# Designing a minibinder against a cyclophilin-like domain

Our target is a cyclophilin-like domain-containing protein from Pseudomonadota.

Target sequence: MPIGRLGPRVGALLLGLLVLGGCEAGQPAAPGKAAAAAPDAGAASSKPEESRMWMTVNERRFAITLADSAAARAFAALLPLTLDMSELNGNEKYVSLPQALPTNASRPGTIRNGDLMLYGSDTLVVFYLTFDSSYSYTRLGRVDNAAGLAQALGRDGVRVVFTQD

Starting binder: GNITIKEPKPEKLDKNGKYPYIEVKDGDETLVSAEIFEKSDKEKIKEIIKELYKKIEESDFSEKDKNKLYEFNRDLLYFVLEQ

Predicted starting complex, target first:
Amino acid sequence: MPIGRLGPRVGALLLGLLVLGGCEAGQPAAPGKAAAAAPDAGAASSKPEESRMWMTVNERRFAITLADSAAARAFAALLPLTLDMSELNGNEKYVSLPQALPTNASRPGTIRNGDLMLYGSDTLVVFYLTFDSSYSYTRLGRVDNAAGLAQALGRDGVRVVFTQD
Amino acid sequence: GNITIKEPKPEKLDKNGKYPYIEVKDGDETLVSAEIFEKSDKEKIKEIIKELYKKIEESDFSEKDKNKLYEFNRDLLYFVLEQ
């Protein structure tokens, strides 16, 4: 599928400085003509389509892959966020977000270490243990590599910073 | 251990906004107990959840009993968050 390219070009720039007129009919080493090749600097013709989200805990950074959903996009739009998260049971950290997000709750069955979920409309949950759950969540995303996540989060409340490049 | 949990089902909390009693015991020993009067008692319930978690971690309860108590904690928290 084509990648959306919205309004990247901000105006064409034209150099209106010409000092050499018709000295000779076929000579002017039209310096501006060589410069015309620069506009195809393909920078606008193909663009990356993703930015990286990070969850930082005590100086350690964890890359996050967002779900392809309205909820995940709305969560990303809130960044950057610094959140003081609370502990539940050695399984998960949770915190109320500053605003409600769109929801599309379903039962995952098995929660995986590193899952990011929304409970209700405003509770962010970061899971750091794999276990079976009967609860429904709206999926926001997942920590790509959850190795060391539980150790970084610890067993008490913790400050977590979410940023997007 | 002999874990007993005394709680009306969570859906009863909303009739008058009151949840009359939570009690978790190991035999005759009370691990946590509280009277819950309103949905606005979220902070009190969160404190109970933290206290019970600490007692489970310090215990020598069987894994079966620990899991029962962890599930109670999760059910209680999520009931409060559903508002």

Every structure and binding effect we discuss is computed, and none is measured.

## Trial 1: Lys68Glu/Glu71Asp/Leu81Lys

We begin on the binder's third helix. Lys68 and Glu71 have no steady partner, while Leu81 rests against target Tyr119. With these mutations, the predicted complex seems more tightly bound, and the variant becomes our incumbent, the design we build on.

The binder shifts. Its Asp71 hydrogen-bonds to target Ser133 and the Ser134 backbone, Lys81 to target Ser96, and Asn67 to the backbone of target Asp132. Glu68 only grazes the target. The new polar contacts probably help, though we cannot credit any single mutation.

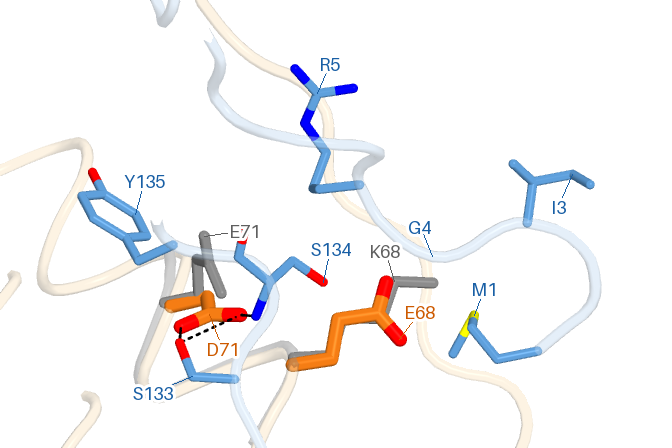
Glu71Asp and Lys68Glu, with old side chains gray, new ones orange, and target residues, including Arg5, Ser133, Ser134 and Tyr135, blue. Only one of the repeated predictions is pictured each time, with dashes for its possible hydrogen bonds; only those that persist from model to model count as bonds in the text.

## Trial 2: Asn2His/Ile3His

Near the binder's N-terminus, Asn2 makes no lasting contact and Ile3 brushes target Met1. This pair leaves us with a weaker predicted binder, so the incumbent stays.

Neither histidine engages the target. The pose moves and binder Asn67 loses its hydrogen bond, suggesting an indirect cost.

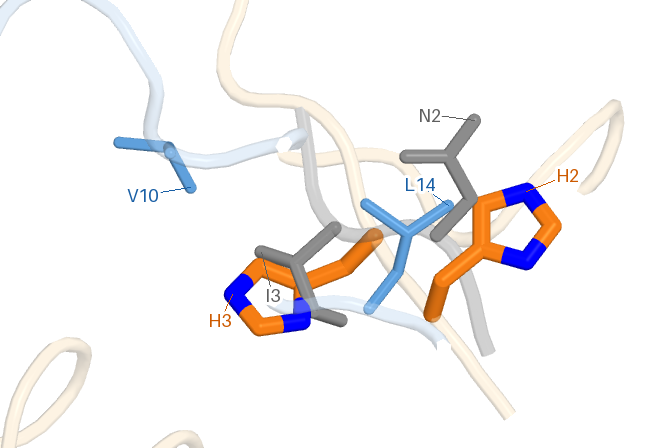
Asn2His and Ile3His, with target Val10 and Leu14.

## Trial 3: Ile3Val/Ile49Met/Arg74Tyr

Binder Ile3 and Ile49 lightly touch target Met1 and Leu88, respectively. Arg74, on helix 3, forms a salt bridge with target Glu92, hydrogen-bonds to Asn91, and lies against Phe131 and Tyr135. Once mutated, the binder is predicted to bind far more loosely, and we set it aside.

It can no longer be placed reliably. Losing arginine is the likeliest cause, since tyrosine cannot supply its positive charge.

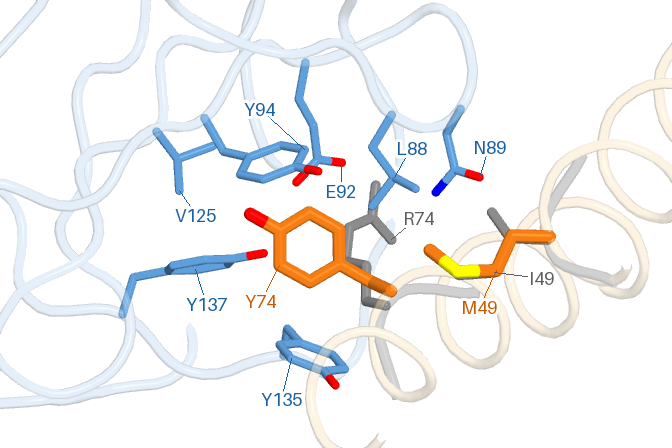
Arg74Tyr and Ile49Met, with target residues including Leu88, Glu92 and Tyr135.

## Trial 4: Val32Thr/Tyr53Gln

Val32, on the binder's third strand, has no steady contact. Tyr53, on helix 2, leans on target Asn89 and Gly90 and hydrogen-bonds to Arg155. The computed verdict is a large gain, giving us a new incumbent.

Gln53 hydrogen-bonds to the backbone of target Asn89, while Thr32 stays off the interface. As the pose shifts, binder Tyr19 and Phe37 meet target Pro2, and binder Asp71 meets target Arg5. The slimmer amide may suit this target loop better than a ring, although it is not tested alone.

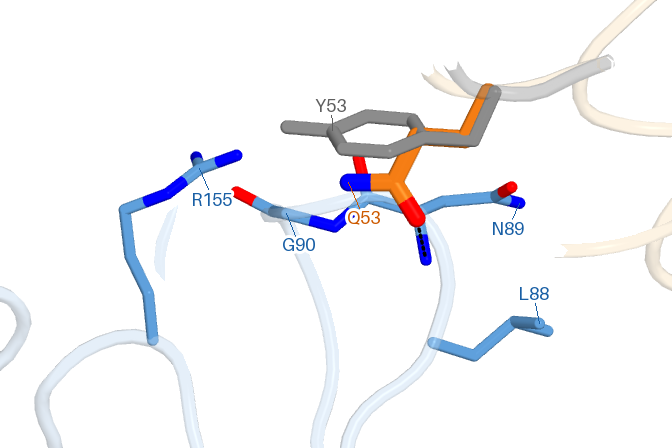
Tyr53Gln, with target Leu88, Asn89, Gly90 and Arg155.

## Trial 5: Asn73Ala/Glu82Asp

On helix 3, Asn73 hydrogen-bonds to target Asn89, and Glu82 skims target Ile3. The short version is that we expect much worse binding, and keep the incumbent.

Asp82 gains a hydrogen bond to target Tyr119, but Ala73 cannot replace the one to target Asn89. That loss plausibly outweighs the gain.

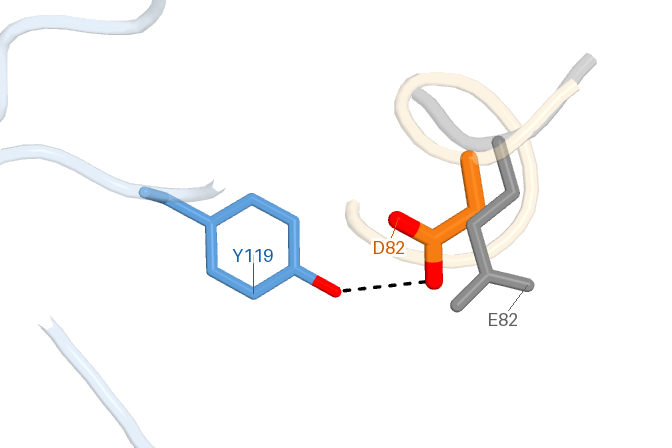
Glu82Asp, with target Tyr119.

## Trial 6: Phe37Lys/Tyr78Met

Phe37, on helix 1, touches target Pro2. Tyr78, on helix 3, nestles among target Tyr119, Thr123 and Tyr135. With both replaced, the modelled complex seems far more loosely bound, and we keep neither.

Lys37 finds no partner, and Met78 retains only target Tyr119. A flexible chain probably cannot span this aromatic patch as a ring does.

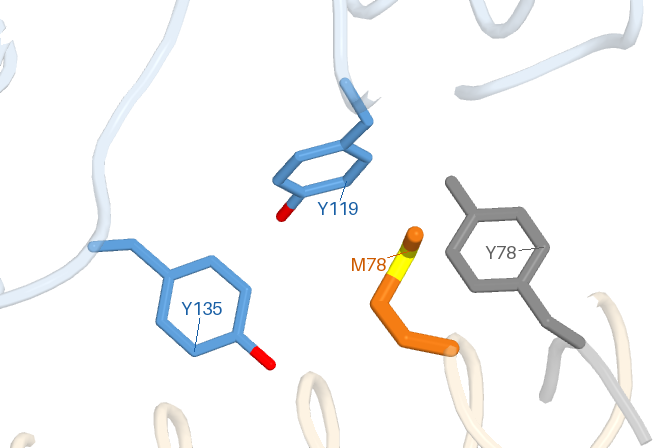
Tyr78Met, with target Tyr119 and Tyr135.

## Trial 7: Pro10Leu/Phe72Met/Asp75Glu

Binder Pro10 lies in a loop off the interface, and Phe72 grazes target Arg5. Asp75, on helix 3, pairs with that arginine and hydrogen-bonds to target Tyr135. These mutations leave a much weaker binder in the prediction, so the incumbent holds.

Leu10 and Met72 make no steady contact, and Glu75 keeps just a backbone hydrogen bond to target Tyr135. The charge is unchanged, but an extra methylene may misplace it.

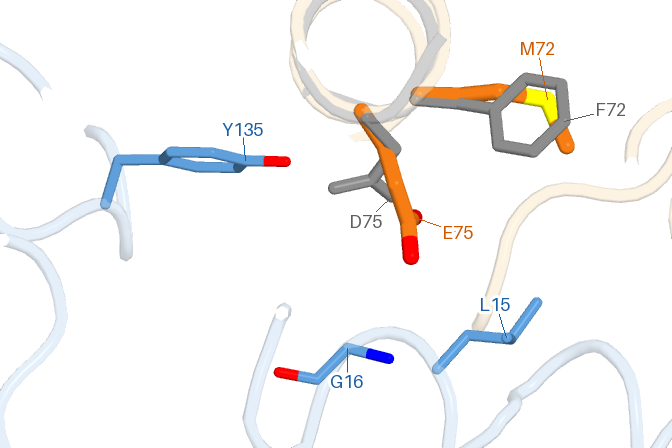
Asp75Glu and Phe72Met, with target Leu15, Gly16 and Tyr135.

## Trial 8: Glu68Met/Tyr70Arg/Tyr78Leu

Along helix 3, Glu68 brushes target Arg5, Tyr70 lies against target Asn89, and Tyr78 covers the aromatic patch. Once these mutations are in, the binder is expected to hold on far more loosely, and we drop them.

Met68 has no partner, while Arg70 adds a hydrogen bond to the backbone of target Asn89. Leu78, like methionine, reaches only target Tyr119, which again hints that the ring matters.

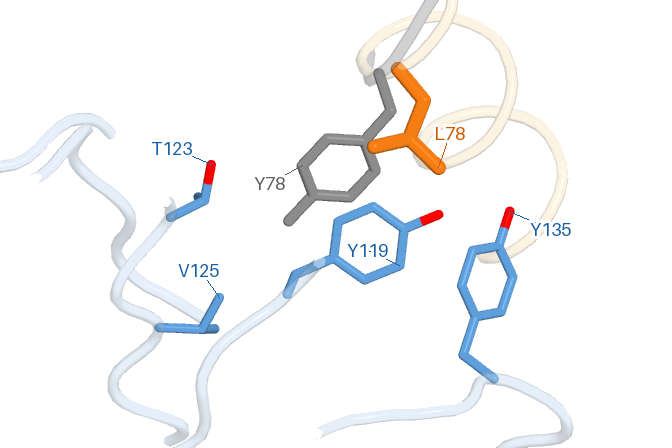
Tyr78Leu, with target Tyr119, Thr123, Val125 and Tyr135.

## Trial 9: Tyr70Phe/Leu77His

Binder Tyr70 meets target Asn89 through packing and a backbone hydrogen bond, and Leu77 sits against target Leu88 and Tyr94. The predicted verdict is about neutral, so the incumbent remains.

Both replacements preserve those contacts, suggesting that the hydroxyl at 70 is dispensable. The contacts from binder Tyr19 and Phe37 to target Pro2 disappear at little apparent cost.

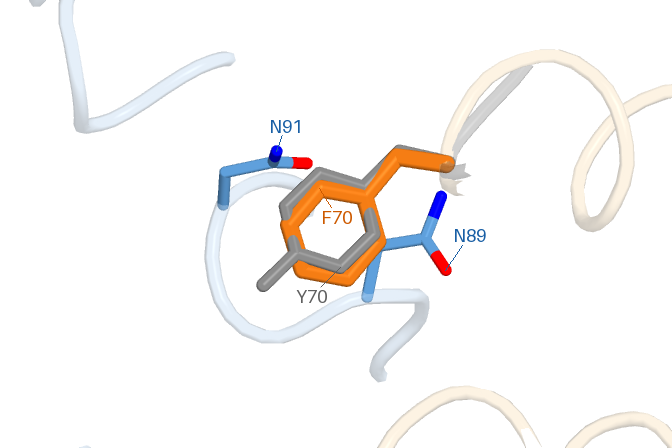
Tyr70Phe, with target Asn89 and Asn91.

## Trial 10: Pro20Val/Asp75Glu/Glu82Asp

Pro20, in a binder loop, just reaches target Arg5. Asp75 links target Arg5 and Tyr135, and Glu82 skims target Ile3. In short, predicted binding is much worse, and we keep none of these.

Val20 and Asp82 lack steady contacts. Glu75 still hydrogen-bonds to target Tyr135 and now touches target Leu14, but again loses the salt bridge, a plausible shared cause with trial 7.

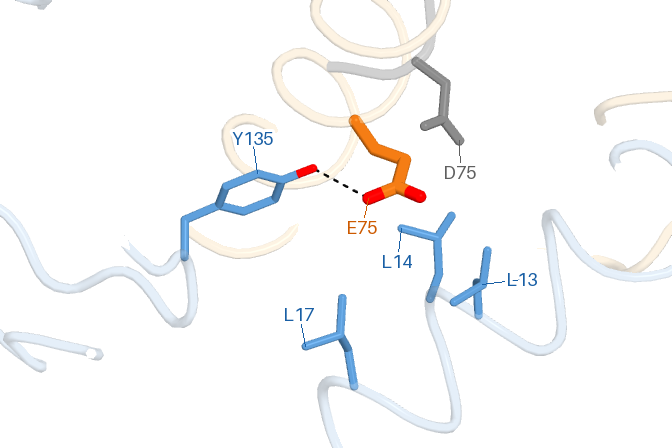
Asp75Glu, with target Leu13, Leu14, Leu17 and Tyr135.

## Trial 11: Phe72Tyr/Arg74Asn

Binder Phe72 has a glancing contact with target Arg5, while Arg74 engages target Asn91, Glu92, Phe131 and Tyr135. With this pair mutated, the computed complex seems far more loosely bound, and the incumbent stands.

No dependable pose emerges, as in trial 3. Asparagine has neither arginine's reach nor its charge, so we suspect position 74.

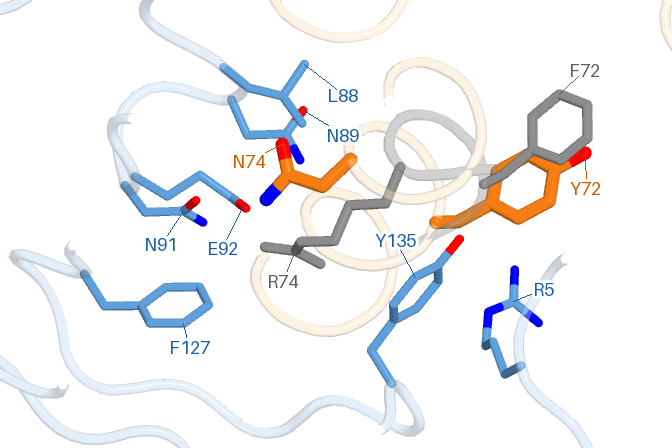
Arg74Asn and Phe72Tyr, with target residues including Arg5, Asn91, Glu92 and Tyr135.

## Trial 12: Phe37Tyr/Leu77Phe/Tyr78Gly

Binder Phe37 touches target Pro2, Leu77 meets target Leu88 and Tyr94, and Tyr78 spans the aromatic patch. The mutations leave a far weaker predicted binder, which we discard.

Tyr37 loses contact and Gly78 scarcely reaches the target. Phe77 extends to target Tyr119 and Lys81 pairs with target Asp122, evidently without compensating. Glycine removes the ring's packing and may also destabilize the helix.

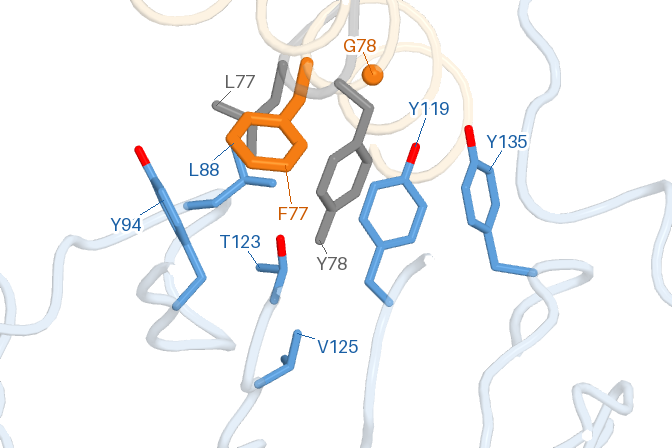
Leu77Phe and Tyr78Gly, with target residues including Leu88, Tyr94, Tyr119 and Tyr135.

## Trial 13: Leu13Lys/Tyr19His

Both are binder loop residues: Leu13 has no steady partner, and Tyr19 rests on target Pro2. Once they change, the binder is modelled as binding far more loosely, so we stay with the incumbent.

Neither new residue contacts the target, and the shifted binder's Asn67 lets go of target Asp132. Losing Pro2 seemed harmless in trial 9, so the local contacts do not explain this result.

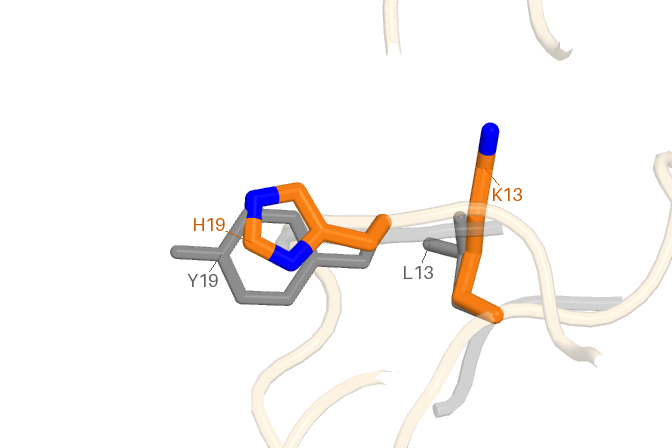
Tyr19His and Leu13Lys, with no target residue near enough to draw.

## Trial 14: Phe37Ile/Asp71His/Tyr78Lys

Binder Phe37 meets target Pro2, and Tyr78 the aromatic patch. Asp71 forms a salt bridge with target Arg5 and hydrogen bonds with target Ser133 and Ser134. The computed verdict is a large loss, and nothing carries forward.

The binder's placement becomes uncertain. Removing both a polar network and an aromatic contact may be responsible, but we cannot separate their effects.

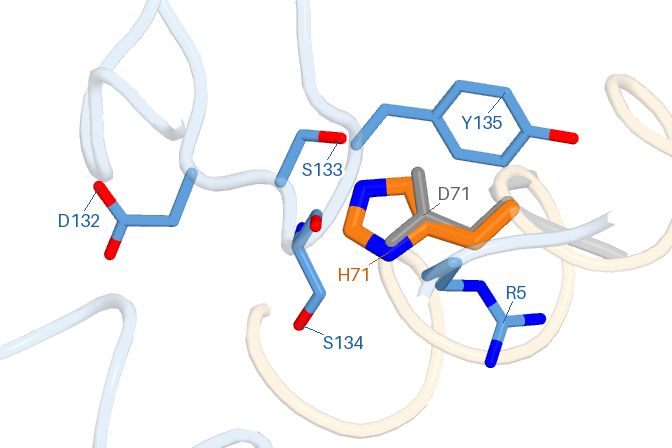
Asp71His, with target Arg5 and Asp132 through Tyr135.

## Trial 15: Leu13Lys/Lys55Leu/Tyr70Arg

Binder Leu13 and Lys55, the latter on helix 2, make no lasting contact, while Tyr70 lies against target Asn89. The short version is much worse predicted binding, and the incumbent stays.

Arg70 preserves that contact and the other two remain unengaged, yet the pose shifts and binder Asn67 loses its hydrogen bond. Leu13Lys and Tyr70Arg each appeared in an earlier loss, so either could contribute.

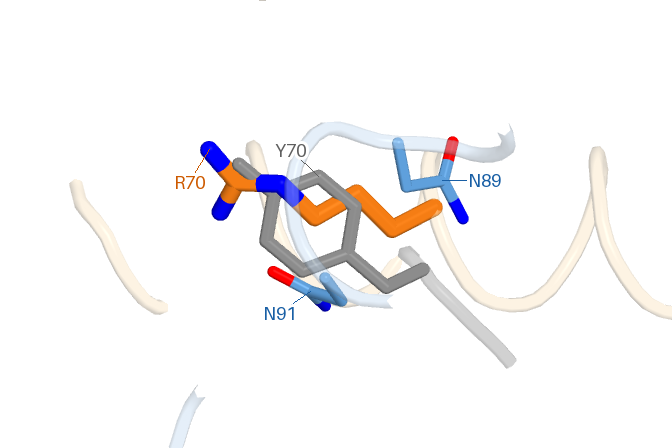
Tyr70Arg, with target Asn89 and Asn91.

## Trial 16: Gln53Asn/Asp71Gln

Binder Gln53 hydrogen-bonds to the backbone of target Asn89, and Asp71 ties together target Arg5, Ser133 and Ser134. With these mutations, the predicted complex seems far more loosely bound, and we pass on them.

Asn53 still touches target Asn89 but loses the hydrogen bond, and Gln71 merely rests on target Tyr135. The first is probably too short, and the second too long and missing the charge.

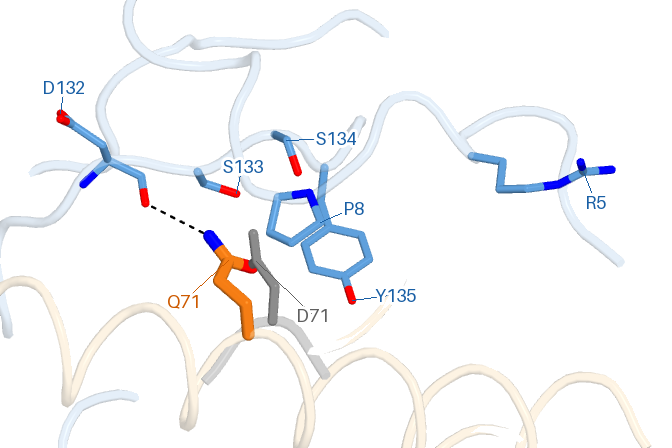
Asp71Gln, with target residues including Arg5, Ser133, Ser134 and Tyr135.

## The resulting design and what this target wants

Our overall best comes from trial 4 and carries Val32Thr/Tyr53Gln/Lys68Glu/Glu71Asp/Leu81Lys. It is predicted to bind far better than the start, with a confidently modelled interface.

Final binder: GNITIKEPKPEKLDKNGKYPYIEVKDGDETLTSAEIFEKSDKEKIKEIIKELQKKIEESDFSEKDKNELYDFNRDLLYFVKEQ

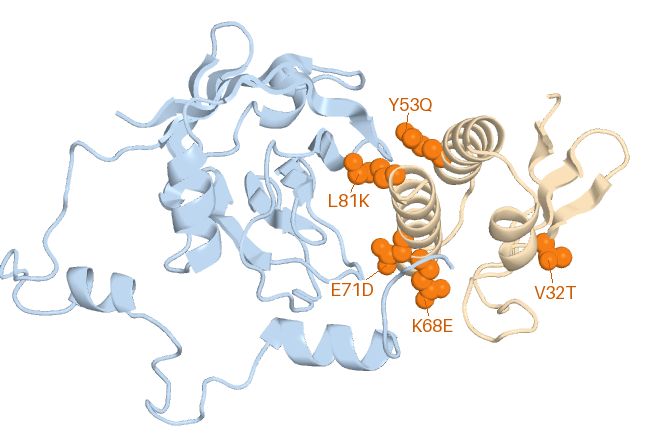
The final complex, with the target pale blue, the binder pale orange, and side chains that differ from the start as orange spheres.

Every trial changes several residues, so our lessons about single positions are inferences. The predictions favor an interface carried by binder helix 3. Arg74 supplies a long, positive side chain for target Glu92, and Tyr78 a broad ring for target Tyr119 and Tyr135. Short acids at binder positions 71 and 75 engage target Arg5 and the loop from Ser133 to Tyr135.

Around that core, they favor the amides of binder Gln53 and Asn73 for target Asn89, with tyrosine or phenylalanine alongside at 70. Binder Asn67 and Lys81 add hydrogen bonds to target Asp132 and Ser96, and binder position 77 accepts leucine or histidine.

The predictions argue against replacing Arg74 or Asp71, removing the ring at 78, lengthening Asp75, or giving up the hydrogen bonds to target Asn89. They also counsel care in the binder's loops, where mutations with little direct contact can accompany a shifted pose and much weaker predicted binding.